Biochemist: The binder covers a patch of helices, loops and strand on a ferredoxin from a Candidatus Verstraetearchaeota archaeon.

The target sequence: MIKVKIIEERCIGCGGCIALAPKIFEYSEEAIAQIKNEFRIENKRNFGLIPDKFVENIKHIVKLCPTYAIEIEE

The starting 89-residue minibinder: NSEEIKQLIKQFEELAEELKEANGKYAKFVDVQLEGLKKASLKRQVEMVKGIAEMHIRLNEEDGEDDEEVDKIIDEMYRVADEVLRRAQ

The two are predicted to dock like this:
């Protein structure tokens, strides 16, 4: 399991994370990336515990995001 | 002028549809991005369009494939997004 954080104030809504990992990410009502409920840590929409099988998708998302709003926490 | 900004964003969305038609690898990104733009306020859309264009530039660079039509569409998306930001300031 890996910890993933969305820095919401950096998120410009480019949609790359949702396109690459739609099982994990979705748009909020404000068009900010949020983590789907089943992966959330402490029910926080910006903080998730993600299965290791998604790690390569997450690494790709980190590079693709223009504002680097998505971070892997270890 | 908010009407001019709305027209530029509509133009940006049409370019995104053209990108999707030009090369299918962009389809899932464009579909998601148009959904996001549809639910966003005008102010949020202004923030989103340049980031969307920058993401497509990065995505296009990843495989190194030279597709003139795709290159032109992405360049035009960036130009339109830049104009949106300029007028919103």
């Amino acid at each position: 399991m890996i910890k993933v954080k969305i820095i919401e104030e950096r998120c410009i809504g480019c949609g790359g994370c949702i396109a690459l990992a739609p099982k994990i990410f979705e748009y909020s009502e404000e068009a900010i990336a949020q983590i789907k409920n089943e992966f959330r840590i402490e029910n926080k929409r910006n903080f998730g515990l993600i299965p290791d099988k998604f790690v390569e998708n997450i690494k790709h998302i980190v590079k693709l995001c223009p504002t680097y709003a998505i971070e892997i926490e270890e | 002028n908010s009407e001019e900004i709305k027209q530029l964003i509509k133009q940006f969305e049409e370019l995104a549809e053209e990108l999707k038609e030009a090369n299918g690898k962009y389809a899932k990104f464009v579909d998601v991005q148009l959904e996001g733009l549809k639910k966003a306020s005008l102010k949020r859309q202004v923030e989103m369009v340049k980031g969307i264009a920058e993401m497509h530039i990065r995505l296009n660079e990843e495989d190194g494939e030279d597709d003139e039509e795709v290159d032109k569409i992405i360049d035009e998306m960036y130009r339109v997004a830049d104009e949106v930001l300029r007028r919103a300031q």

How do they meet?

Structural biologist: The binder's second and third helices lie across the target's Cys11 to Leu20, Tyr27 to Ile32 and His60 to Tyr68 stretches. Every structure and effect here is computed rather than measured. Edits are always to the binder, and the parent is the best design so far.

Biochemist: With Val32 to Pro, Glu47 to Arg, Arg58 to Lys and Leu59 to Ser, is predicted binding worse than the parent's?

Structural biologist: Yes, worse. Val32 packs against target Gly15, Ile18, Ala19 and Tyr27; proline keeps only Ile18 and may strain the helix. Lys58 loses arginine's hydrogen bonds to target Cys65 and Tyr68, Ser59 withdraws from target Leu64, and position 47 still only grazes target Ile12.

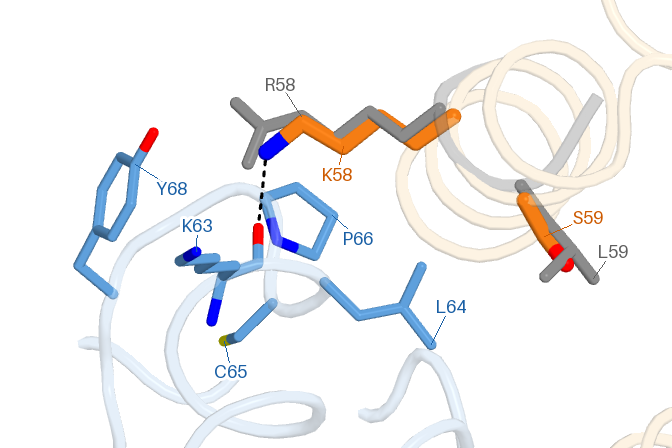
Arg58 to Lys and Leu59 to Ser beside target Lys63, Leu64 and Tyr68, with old side chains gray, new ones orange and target residues blue. Dashes in these pictures mark polar contacts in a single prediction; the discussion ignores those that don't recur across predictions.

Biochemist: What do Val32 to Leu and Lys39 to Gln do to binding?

Structural biologist: Predicted binding becomes much weaker. Leucine holds only target Ile18, so being hydrophobic seems insufficient here. Gln39 also gives up lysine's hydrogen bond to the backbone of target Ser28.

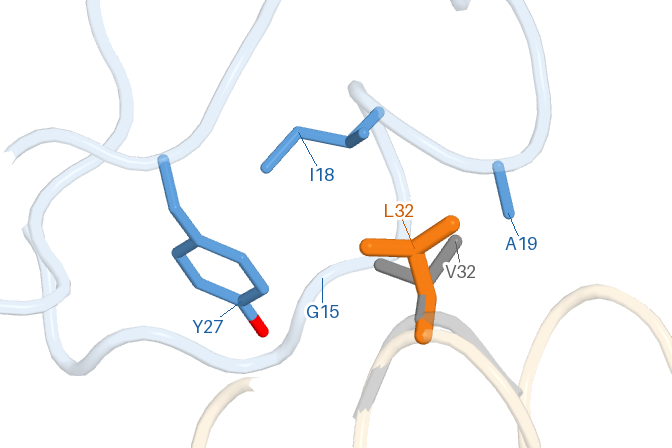
Val32 to Leu beside target Gly15, Ile18, Ala19 and Tyr27.

Biochemist: Might Phe29 to Val with Arg58 to Gln be expected to bind more poorly?

Structural biologist: Yes, much poorer binding is expected. The phenyl ring spans target Gly16, Ala19, Leu20 and Leu64, whereas valine reaches only Ala19. Gln58 rests on Leu64 without arginine's hydrogen bonds to target Tyr68 and the backbone of Lys63 and Cys65.

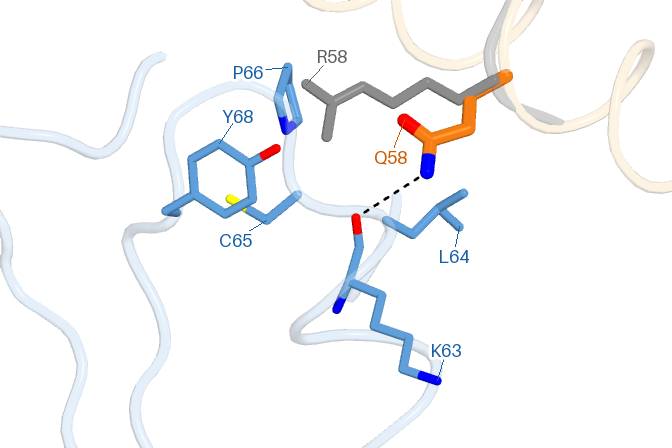
Arg58 to Gln beside target Lys63, Cys65 and Tyr68.

Biochemist: Does the mutant with Val32 to Met and Arg58 to Leu lose affinity?

Structural biologist: Yes, the predicted loss is large. Met32 keeps target Ile18 and Ala19 but misses Gly15 and Tyr27. Leu58 packs on target Leu64, but its hydrocarbon side chain cannot donate hydrogen bonds.

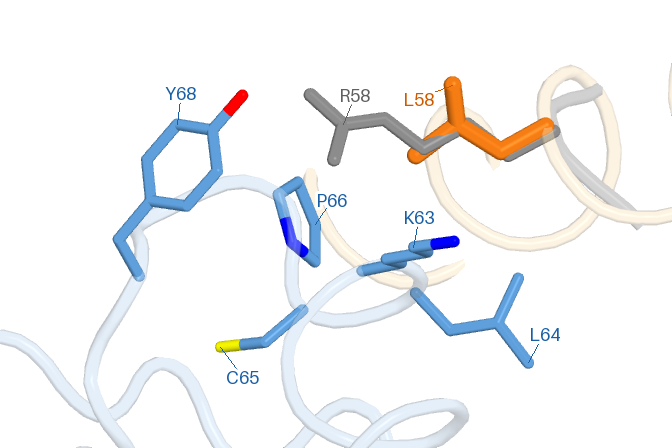
Arg58 to Leu beside target Lys63, Leu64 and Cys65.

Biochemist: Is Glu47 to Gln with Ile52 to Val worse at binding?

Structural biologist: No, it is predicted to be comparable, and the parent stays. Position 47 skims target Ile12 either way. The shorter Val52 loosens the packing on target Cys14, apparently at little cost.

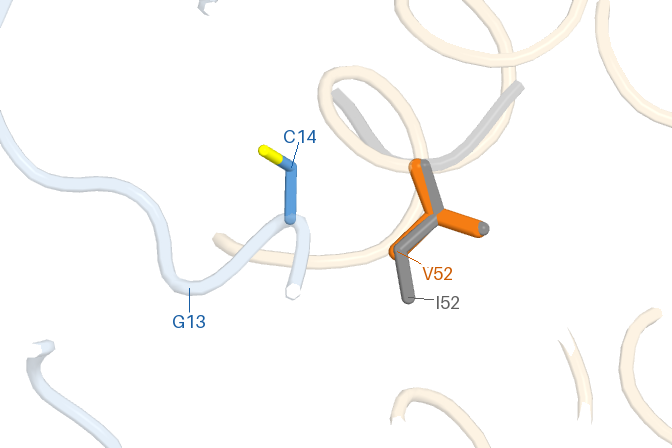
Ile52 to Val beside target Gly13 and Cys14.

Biochemist: What follows from Val32 to His and Met55 to Gln?

Structural biologist: Modelled binding weakens sharply. His32 loses target Gly15 and Tyr27. Met55 bridges target Cys14, Leu64 and Pro66, while glutamine keeps just Cys14. Both put polar groups on surfaces that probably prefer nonpolar ones.

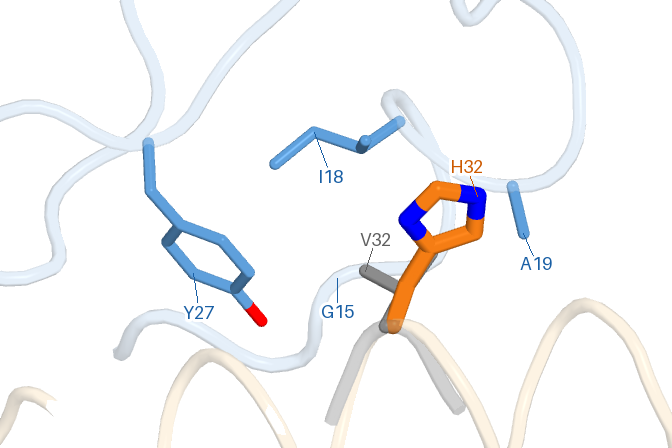
Val32 to His beside target Gly15, Ile18, Ala19 and Tyr27.

Biochemist: Should we expect poorer binding from Arg58 to Lys with Val84 to Ala?

Structural biologist: No, it is expected to bind better, and becomes the parent. This time Lys58 keeps the hydrogen bonds to target Lys63, Cys65 and Tyr68, though it leaves Pro66. Position 84 makes no lasting target contact. Binder Met48 gains target Tyr27, while binder Lys39 loses its bond to target Ser28. These shifts don't clearly explain the gain.

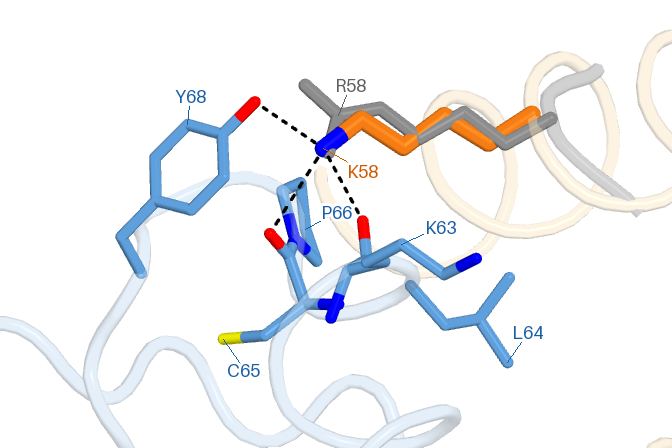
Arg58 to Lys beside target Lys63, Cys65 and Tyr68.

Biochemist: Do Ala16 to Ser and Glu21 to Lys cost affinity?

Structural biologist: No, predicted affinity is about the same, and neither is kept. Both sit on the binder's first helix, without lasting target contact before or after.

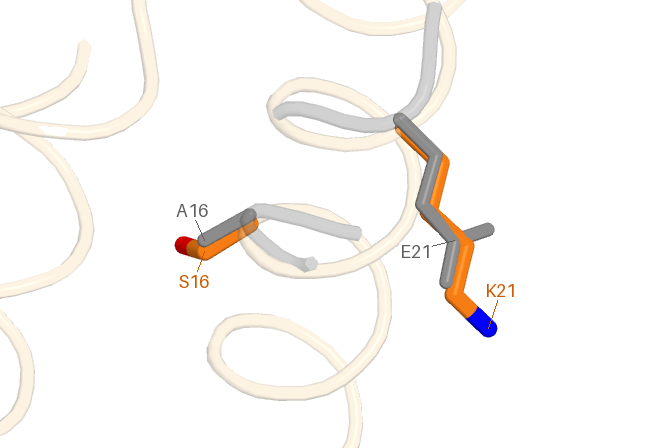
Ala16 to Ser and Glu21 to Lys, with no target residue close enough to draw.

Biochemist: Is Gly36 to Met with Lys39 to His a worse binder than the parent?

Structural biologist: Yes, it is predicted to be worse. Met36 gains packing on target Tyr27, but His39 loses even lysine's light touch. Binder Met48 loses target Gly13 and Tyr27, and binder Arg44 its bond to target Cys11. Added bulk at 36 may displace these neighbours.

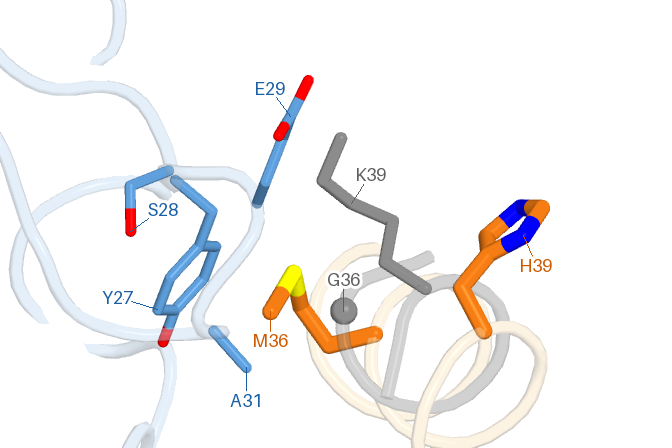
Gly36 to Met and Lys39 to His beside target Tyr27, Ser28 and Ala31.

Biochemist: What is the consequence of Val32 to Ser, Glu47 to Val, Met48 to Ile and Gly51 to Tyr?

Structural biologist: Predicted binding is far weaker. The binder cannot be placed reliably, so its new contacts are unknown. The edits replace two well-packed residues, Val32 and Met48, and add a ring where Gly51 lies close to target Ile12, Cys14 and Pro66.

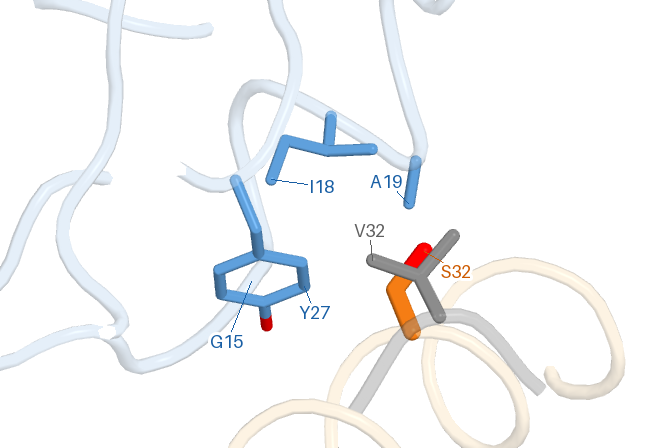
Val32 to Ser with target Gly15, Ile18, Ala19 and Tyr27.

Biochemist: Might Lys39 to Leu with Glu61 to Lys bind more poorly?

Structural biologist: No, the prediction is better binding, and both edits carry forward. Lys39 only brushes target Tyr27, Ser28 and Glu29, whereas leucine packs on Tyr27, plausibly a better partner for that aromatic ring. Position 61 stays off the target, though it could contribute. Binder Glu54 also regains target Pro66.

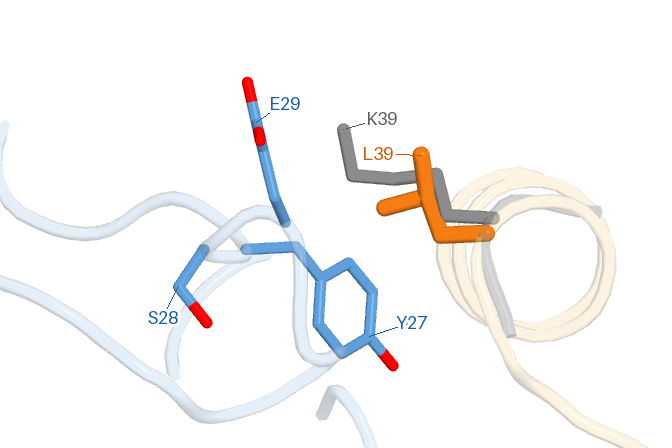
Lys39 to Leu beside target Tyr27, Ser28 and Glu29.

Biochemist: Is affinity lost with Gly36 to Asn, Leu39 to Trp, Arg44 to Met and Glu47 to Trp?

Structural biologist: Yes, a great deal in the prediction. Met44 keeps target Ile12 but cannot make arginine's hydrogen bonds to the backbone of target Cys11 and Ala31. Trp39 leaves target Tyr27, Trp47 merely grazes Ile12, and binder Met48 loses its packing. Asn36's new backbone bonds to target Gly13 and Ala31 apparently cannot compensate.

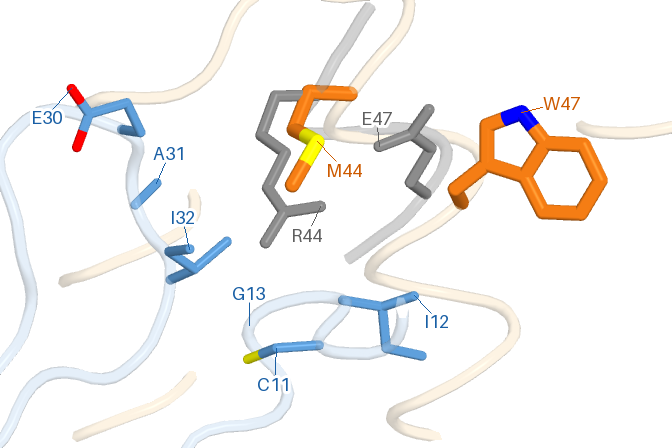
Arg44 to Met and Glu47 to Trp beside target Cys11, Ile12 and Ala31.

Biochemist: Is Phe29 to Met with Glu62 to Arg worse than the parent?

Structural biologist: Yes, predicted binding is far worse. Met29 covers target Gly16, Ala19 and Leu20 but misses Leu64. Arg62 loses glutamate's hydrogen bond to target His60, and binder Lys58 loses its bonds to target Cys65 and Tyr68.

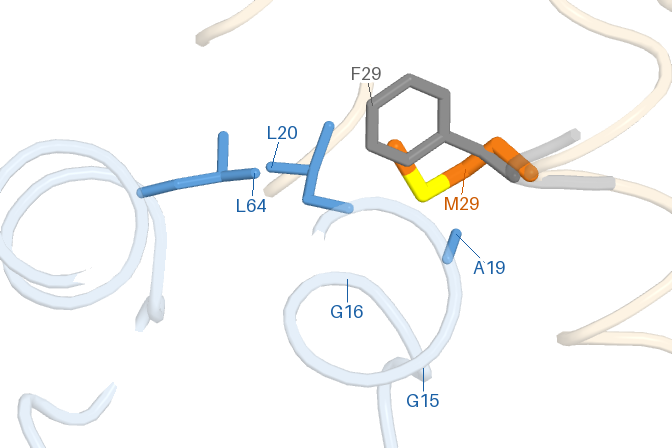
Phe29 to Met beside target Gly16, Ala19, Leu20 and Leu64.

Biochemist: How do Val32 to Ile, Leu39 to Gly, Arg44 to Lys and Glu62 to Lys affect binding?

Structural biologist: Computed binding becomes much weaker. Ile32 preserves valine's contacts, and Lys62 still bonds to target His60. But Gly39 abandons target Tyr27, and Lys44 holds target Cys11 and Ile12 without Ala31. Arginine's forked tip may be what bridges the two backbone segments.

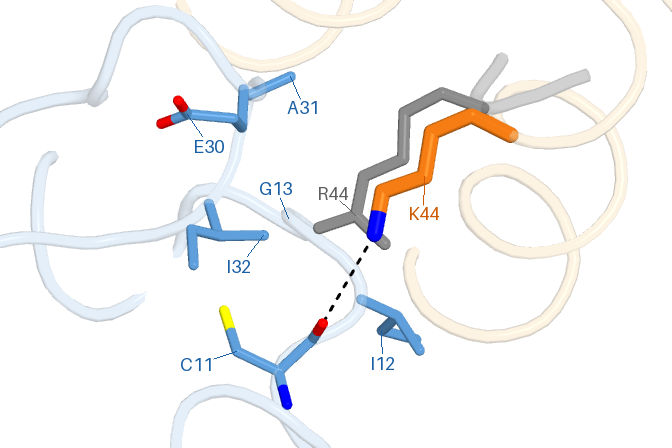
Arg44 to Lys beside target Cys11, Ile12 and Ala31.

Biochemist: Would you expect Phe29 to Met with Glu54 to Asp to bind more poorly?

Structural biologist: Yes, much poorer binding is expected. Met29 again misses target Leu64, and the shorter Asp54 slips away from target Pro66. Two poor mutants sharing Met29 suggest the ring matters, though neither isolates it.

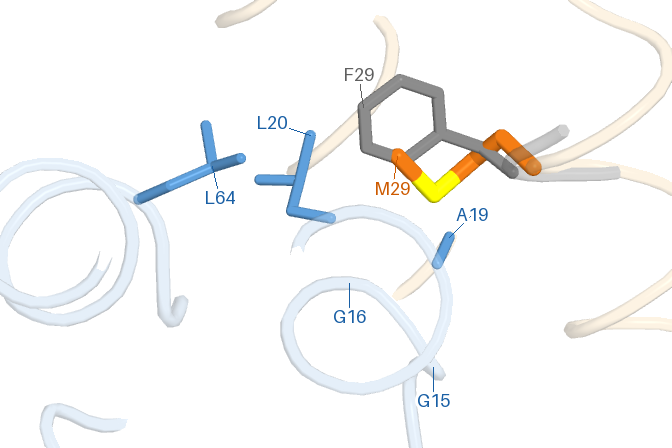
Phe29 to Met beside target Ala19, Leu20 and Leu64.

Biochemist: Does the mutant with Glu21 to Lys, Glu47 to Leu, Glu69 to Val and Lys72 to Arg lose affinity?

Structural biologist: No, it gains predicted affinity and becomes the parent. Leu47 packs on target Ile12, which glutamate only skims, while the other three stay off the target. That hydrophobic pairing is a plausible reason, but it isn't tested alone. Packing of binder Arg44 on target Ala31 and binder Glu54 on target Pro66 is lost.

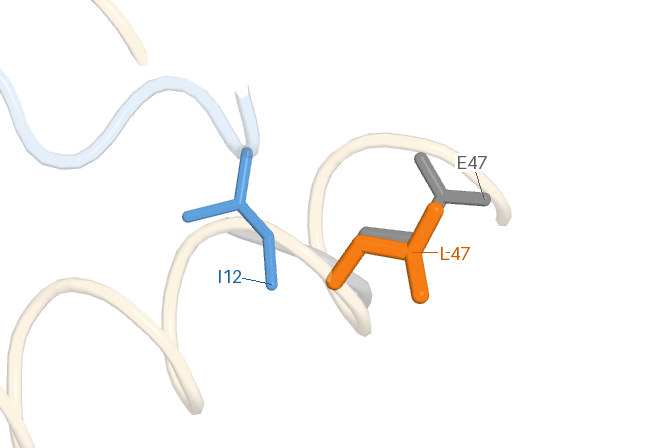
Glu47 to Leu beside target Ile12.

Biochemist: Is binding worse with Ala40 to Ile and Arg44 to Ala?

Structural biologist: Yes, far worse in the prediction, with no trustworthy arrangement of the complex. Alanine cannot supply Arg44's hydrogen bonds, and Ile40 enlarges a loop residue close to target Ala31. Either could matter.

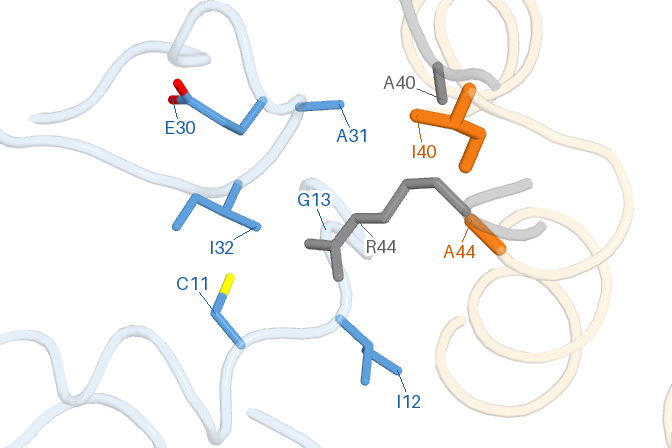
Arg44 to Ala and Ala40 to Ile with target Cys11, Ile12 and Ala31.

Biochemist: What happens with Leu39 to Met, Ala40 to Leu, Leu47 to Phe and Ile52 to Phe?

Structural biologist: Predicted binding falls steeply. Met39 keeps target Tyr27 and Leu40 gains target Ala31, but the phenylalanines only graze target Ile12 and Cys14. Binder Arg44, though unedited, loses both hydrogen bonds and its packing, perhaps crowded out by larger neighbours.

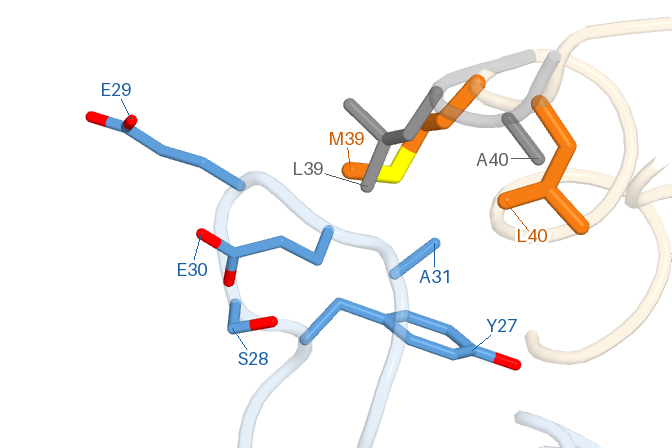
Leu39 to Met and Ala40 to Leu beside target Tyr27 and Ala31.

Biochemist: Might Val32 to Tyr with Gln33 to Met bind more poorly?

Structural biologist: Yes, far poorer binding is expected. Tyr32 loses target Gly15 and Tyr27, probably being too large to settle where valine does. Met33 gives up glutamine's hydrogen bond to the backbone of target Cys14.

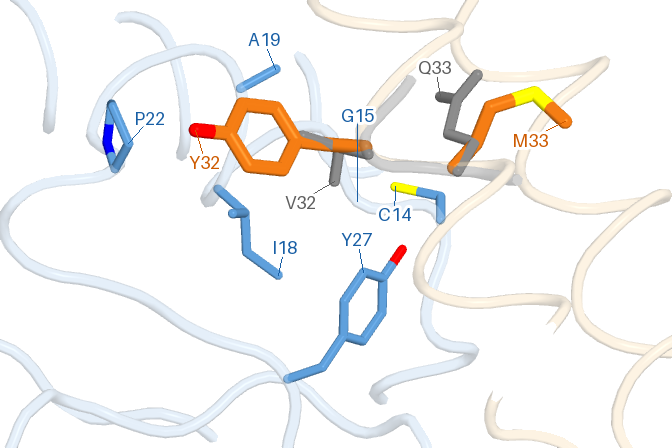
Val32 to Tyr and Gln33 to Met beside target Cys14, Gly15, Ile18 and Tyr27.

Biochemist: Which design is best overall?

Structural biologist: The one combining Glu21 to Lys, Lys39 to Leu, Glu47 to Leu, Arg58 to Lys, Glu61 to Lys, Glu69 to Val, Lys72 to Arg and Val84 to Ala. It is predicted to bind far better than the start, with a confidently modelled interface.

Its sequence: NSEEIKQLIKQFEELAEELKKANGKYAKFVDVQLEGLKLASLKRQVLMVKGIAEMHIKLNKEDGEDDEVVDRIIDEMYRVADEALRRAQ

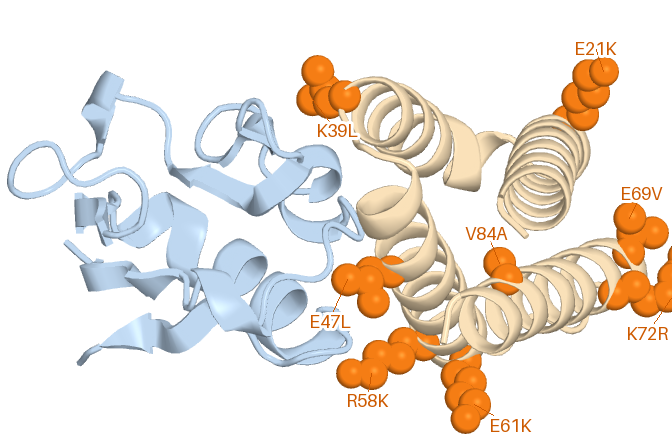
The final complex, with the target pale blue, the binder pale orange and side chains differing from the start as orange spheres.

Biochemist: So what does this target want from a binder?

Structural biologist: Every mutant combines edits, so these are inferences. The predictions favor an aromatic Phe29 over target Gly16, Ala19 and Leu20, and a compact, beta-branched Val32 against target Gly15, Ile18, Ala19 and Tyr27. They favor leucines at binder positions 39 and 47, on target Tyr27 and Ile12, with binder Met48, Ile52, Met55 and Leu59 completing the nonpolar face.

They also favor hydrogen-bond donors aimed at the target's backbone: binder Gln33 to Cys14, Arg44 to Cys11 and Ala31, and Lys58 to Lys63 and Cys65. Binder Glu62 adds a side-chain partner for target His60.

They disfavor replacing binder Phe29 or Arg44, uncharged side chains at 58, departures from valine's shape at 32, and bulk at 36, 40 or 52, which may crowd out existing contacts.